The binder covers a patch on a BLUF domain-containing protein from Acinetobacter, made up of one face of a helix, a nearby strand and the loop that follows it. Structures and outcomes here all come from computation, and experiments might show something different.

Target: MKVRYCYFGLIDSQDNETLIEKLKFIHETISRYSHKYQICGVFYYANQSFFHCLEGKKETVHKLLSYLHASGKLIDIKVYQNISIESLHYQTWSMKYVHKESDIIKFFNKIGHQLFCPLLLNDKNIDKLVNIIFSEISNESINKLAKGYKNRGKSFY

Starting minibinder: MDFDDLKDLNRRMNRYLKEHPEEGINAQEFLDELLAVFFNEGDDLTKEEVYEKAKKRYLERRKKQ

Binder helix 1 lies against the target's I20, L23 and K24, while helix 2 crosses the target's M95 to K100. Mutated residues always belong to the binder, and their contact partners to the target. Each design is compared with the working design, the best so far.

## Design 1: D43K

D43, in helix 2, rests against Y157. Reversing its charge leaves predicted binding essentially unchanged, and the starting design stays. The lysine finds no steady partner, so the Y157 contact seems dispensable.

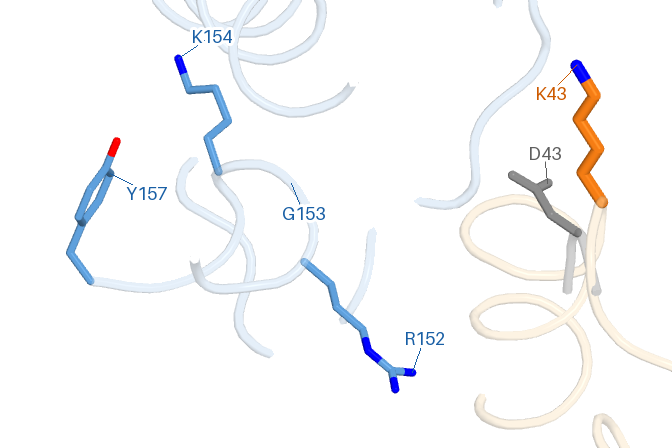
D43K near target K154 and Y157, with the old side chain gray, the new one orange and target residues blue. These views use one predicted model apiece and draw its polar contacts as dashes; a bond that most other predictions lack is treated as absent in the text.

## Design 2: D32N + R61W

D32, in helix 2, hydrogen-bonds to Y97 and forms a salt bridge with K100. R61, in helix 3, touches K100 and pairs with E101. The predicted effect is positive, and this becomes the working design. N32 keeps the Y97 bond, and W61 lies against K100. Both old salt bridges go, but binder E33 now pairs with K100 and binder L35 reaches L23. Helix 2 may sit better, though neither mutation can be credited alone.

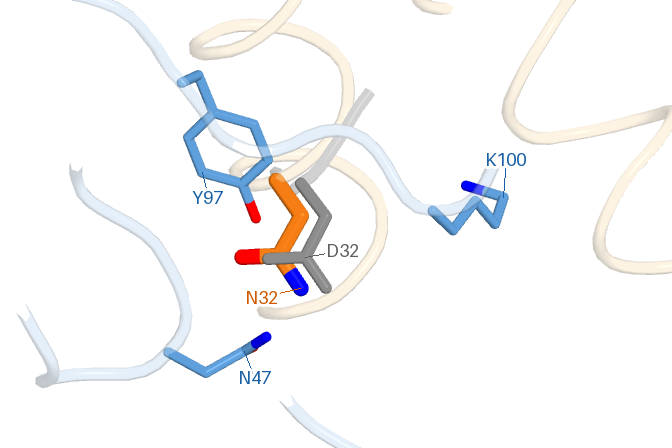
D32N with target N47, Y97 and K100.

## Design 3: F39Y

F39, in helix 2, nestles among L23, M95, K96 and Y97. Adding a hydroxyl brings a large predicted loss and is not kept. Y39 retains the strand contacts but loses L23, and binder N40 stops packing against Y97. The site probably has little tolerance for extra length or a polar tip.

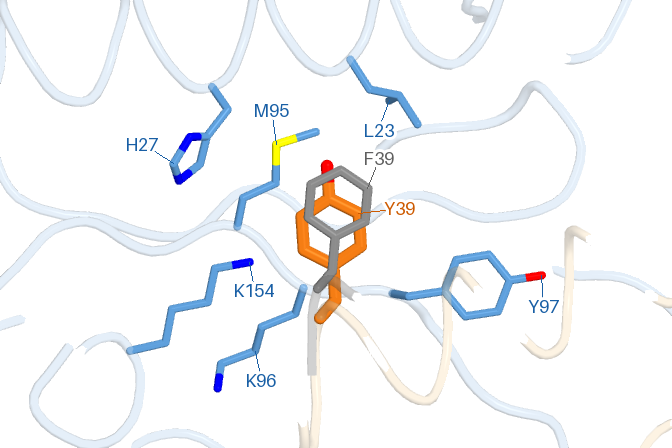
F39Y among target L23, H27, M95, K96 and Y97.

## Design 4: L35V

L35, in helix 2, bridges L23 and Y97. Valine is predicted to be very harmful, so leucine stays. V35 touches only Y97, and binder N32 and A36 lose Y97 and H99, respectively. The shorter, beta-branched side chain likely cannot span the gap between the target's helix and strand.

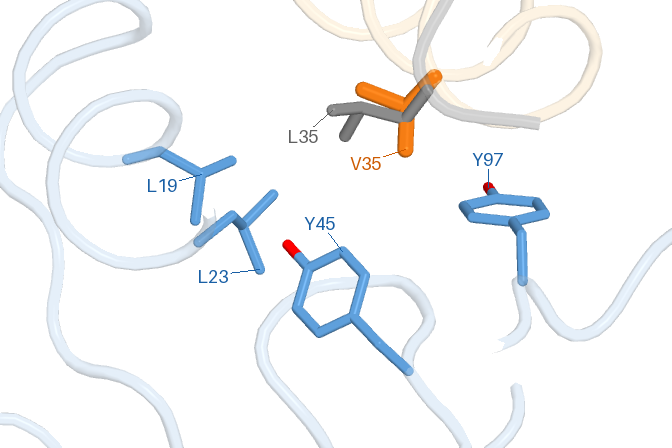
L35V with target L19, L23, Y45 and Y97.

## Design 5: R11L + Q28N + E29D

R11, in helix 1, pairs with E17. In helix 2, Q28 grazes N16 and E29 pairs with K100. Predicted binding is reduced, and the set is dropped. N28 still only brushes N16, while leucine cannot form a salt bridge and the shorter D29 has no steady partner. Either lost charge pair could contribute.

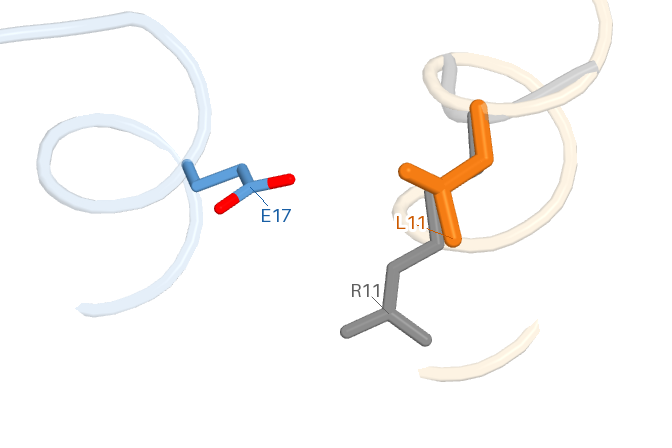
R11L beside target E17.

## Design 6: K7R + L31V

K7, in helix 1, lies against I20 and forms a salt bridge with E21, while L31, in helix 2, touches N16. The pair is predicted to be harmless but is not adopted. R7 keeps the bridge, trades I20 for E17 and approaches the like-charged K24. V31 still touches N16. Binder Q28 gains a hydrogen bond to N16 as binder N32 loses Y97, so the changes may offset each other.

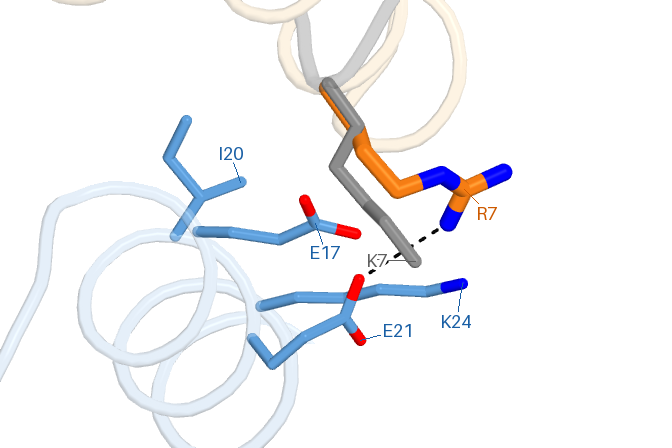
K7R with target E17, I20, E21 and K24.

## Design 7: K64M

K64, near the end of helix 3, has no steady partner. The predicted effect is neutral, and lysine stays. Methionine makes no lasting contact either. Binder W61 leaves K100 at no evident cost, suggesting that this contact matters little.

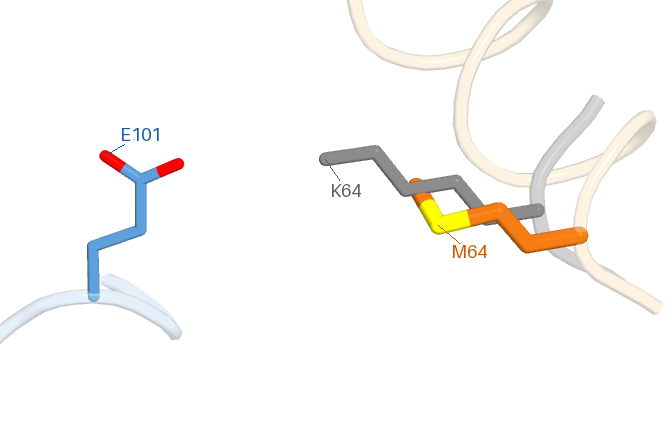
K64M near target E101.

## Design 8: L31T + N32S + R57V

L31 touches N16, N32 packs against and hydrogen-bonds to Y97, and R57, in helix 3, skims H99. The result is a predicted loss, and the working design stands. T31 adds a hydrogen bond to N16, S32 keeps its bond but not its packing, and V57 has no steady partner. Binder E29 loses K100, A36 loses H99 and N40 packs less well against Y97. A looser helix 2 may outweigh the new bond.

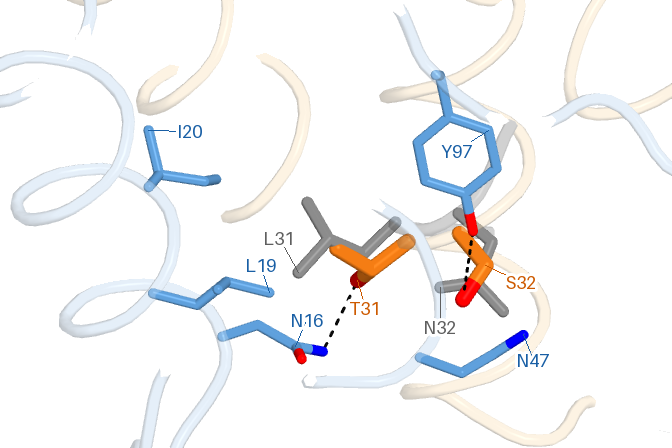
L31T and N32S with target N16, I20 and Y97.

## Design 9: E29W + A36Q

E29 pairs with K100, and A36, also in helix 2, sits against Y97 and H99. The predicted effect is negative, so neither mutation is kept. Q36 adds a hydrogen bond to the K100 backbone, but W29 finds no steady partner and binder N40 no longer packs against Y97. The lost salt bridge or crowding at position 36 could be responsible.

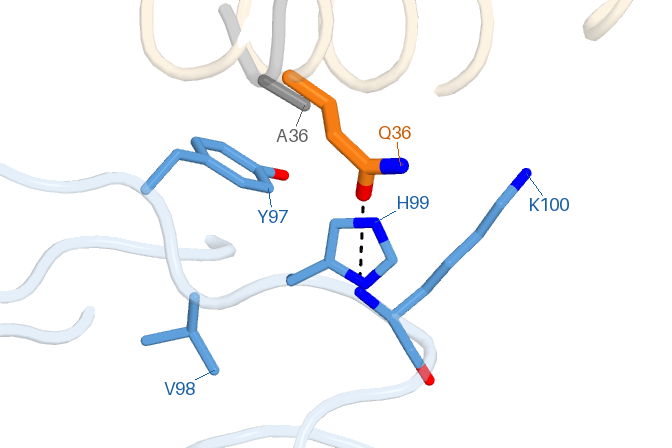
A36Q beside target Y97, V98, H99 and K100.

## Design 10: A27Q

A27, in helix 2, makes only glancing contact with N16. Predicted binding is about the same with glutamine, and alanine stays. Q27 engages N16 no more closely, so extra length seems to offer nothing here.

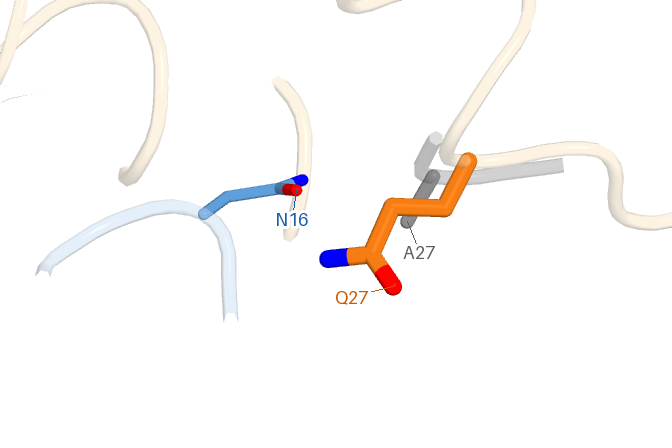
A27Q near target N16.

## Design 11: L6S

L6, in helix 1, leans on I20. With serine, predicted binding is sharply reduced, and the mutation is discarded. S6 hardly reaches I20, and binder R11 loses its bridge to E17. A small polar residue probably leaves I20 poorly covered and may unsettle the helix.

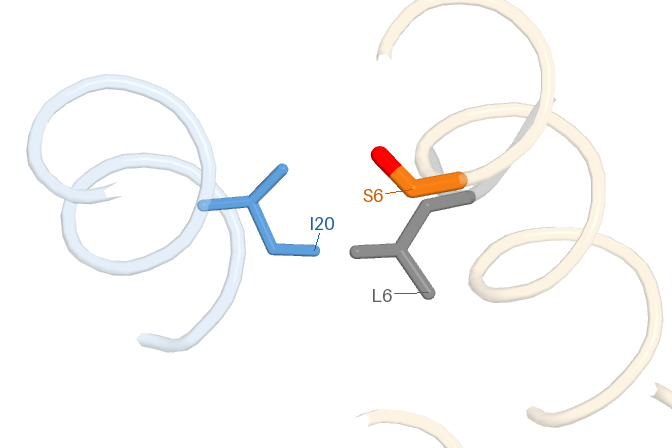
L6S beside target I20.

## Design 12: F39L

F39 contacts L23 and the strand from M95 to Y97. Leucine gives a predicted gain and enters the working design. L39 holds the strand but gives up L23, as tyrosine did, so losing that contact alone is unlikely to explain design 3. No new contact accounts for the gain, but a compact nonpolar side chain may simply fit better.

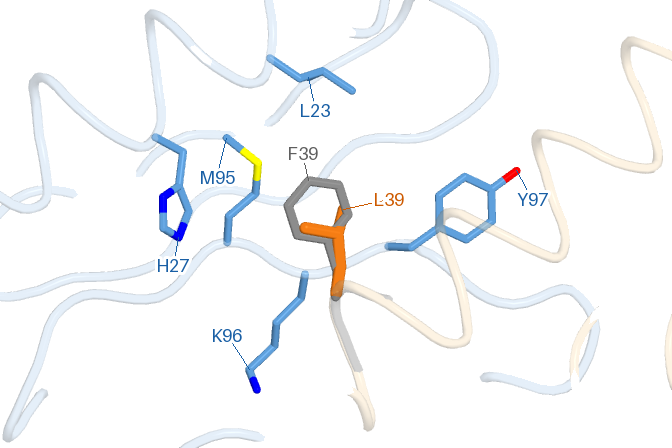
F39L among target L23, H27, M95, K96 and Y97.

## Design 13: A36S + D44G

A36 rests on Y97, and D44, further along helix 2, pairs with K147. Together the mutations are predicted to be harmless, with no advantage to carry forward. S36 still touches Y97, while glycine gives up the salt bridge. Position 36 appears to accept another small residue, and the K147 pairing looks optional.

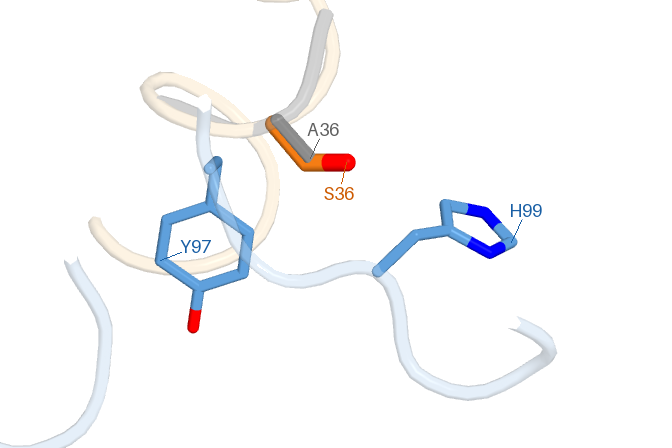
A36S with target Y97 and H99.

## Design 14: K63A

K63, in helix 3, makes no lasting target contact. There is no clear predicted gain or loss, and the working design stands. Alanine has no partner either, as expected for a position outside the interface.

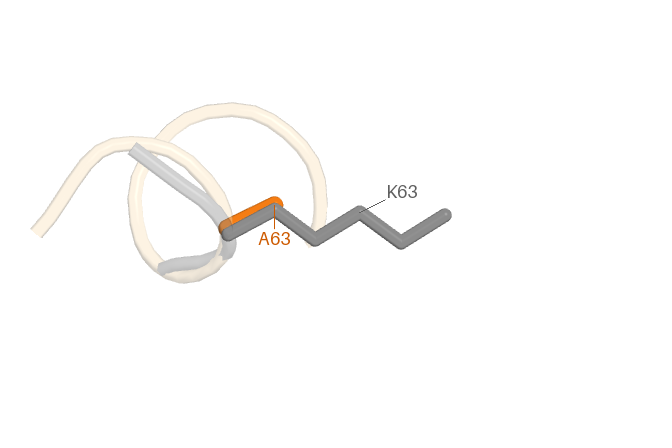
K63A, with no target residue close enough to draw.

## Design 15: L6V + N14M + K63A

L6 packs against I20, whereas N14, in helix 1, and K63 have no steady partners. The combination is predicted to be helpful and becomes the working design. V6 keeps I20 covered, unlike serine, while M14 and A63 stay clear of the target. Binder N10 gains packing and a hydrogen bond with N16, and binder K7 leaves E17. Since K63A alone was neutral, the helix 1 mutations are the likelier source, perhaps by reseating that helix, but they cannot be separated.

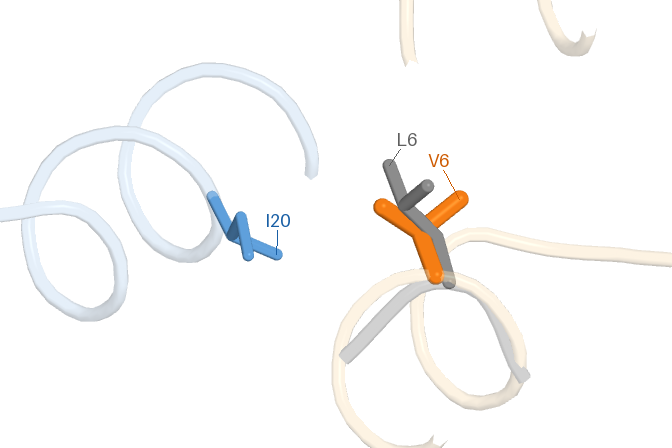
L6V beside target I20.

## Design 16: D4E + L35A + L39D

D4, in helix 1, pairs with K24. L35 spans L23 and Y97, and L39 lies along M95 to Y97. The predicted effect is strongly negative, and the set is rejected. No reliable bound arrangement emerges, so new contacts cannot be read. Shrinking one central leucine and replacing the other with a charge plausibly matters more than the conservative D4E.

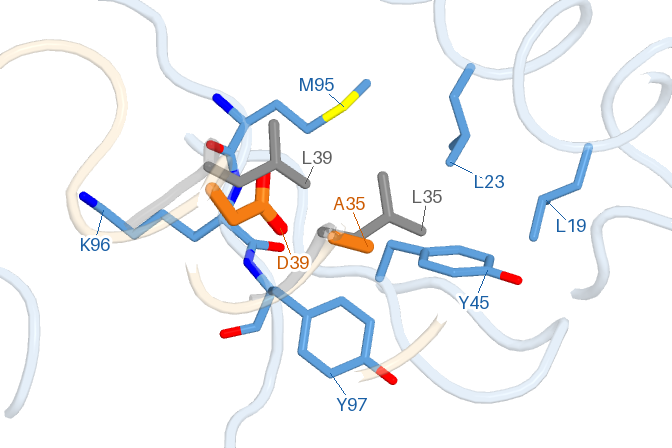
L39D and L35A, laid onto the earlier design's pose, with target L23, Y45, M95, K96 and Y97.

## Design 17: L31M + E33L + L39N

L31 touches N16 and I20, E33 pairs with K100, and L39 covers the strand. A large predicted loss follows, and the working design is retained. The binder's placement is again too uncertain to assign contacts. A polar residue at 39 is a reasonable suspect, though the lost salt bridge or the methionine may share the cost.

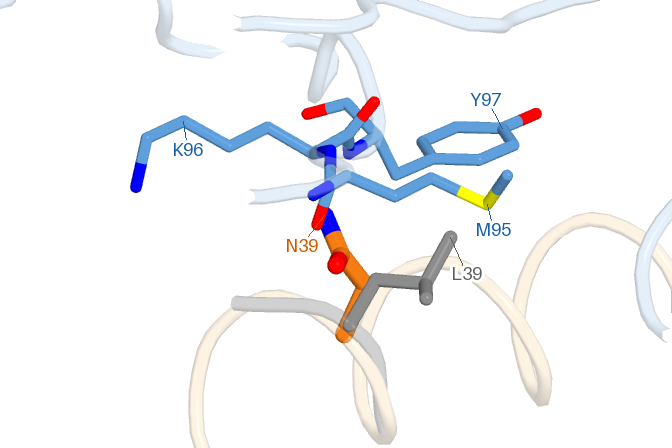
L39N, laid onto the earlier design's pose, with target M95, K96 and Y97.

## What the target wants

Design 15 is the overall best, carrying L6V + N14M + D32N + F39L + R61W + K63A. Its predicted binding is much improved over the start, and its interface is modelled with confidence.

Final sequence: MDFDDVKDLNRRMMRYLKEHPEEGINAQEFLNELLAVFLNEGDDLTKEEVYEKAKKRYLEWRAKQ

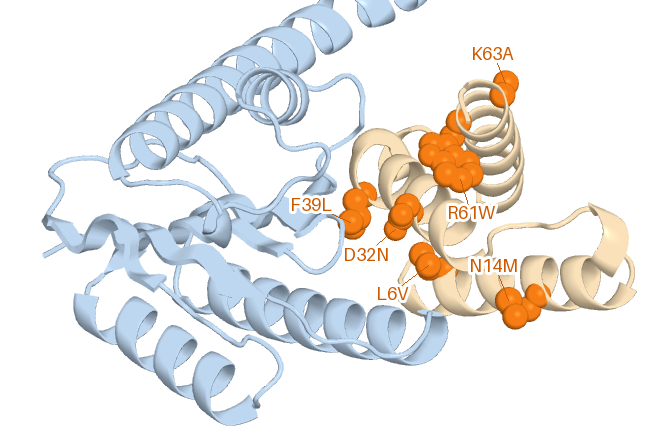
The final complex, with the target pale blue, the binder pale orange and side chains that differ from the start as orange spheres.

The predictions favor a nonpolar center, with binder L35 spanning target L23 and Y97, a compact leucine at 39 against M95 to Y97, and valine or leucine at 6 covering I20. Binder F3 and L31 extend this packing, though they are less well tested, and position 36 accepts alanine or serine.

Around that center, the best model has hydrogen bonds from binder N10 to target N16 and from binder N40 to the Y97 backbone. Binder D4 pairs with target K24, R11 with E17, and both E29 and E33 with K100. These charges look worth keeping, although none was changed alone. Positions 27, 43, 44, 63 and 64 seem tolerant.

The predictions argue against shortening L35, placing a small polar residue at 6, or putting tyrosine at 39. Polar or charged residues at 39 are probably unsuitable too, and an added hydrogen bond does not by itself ensure a predicted gain.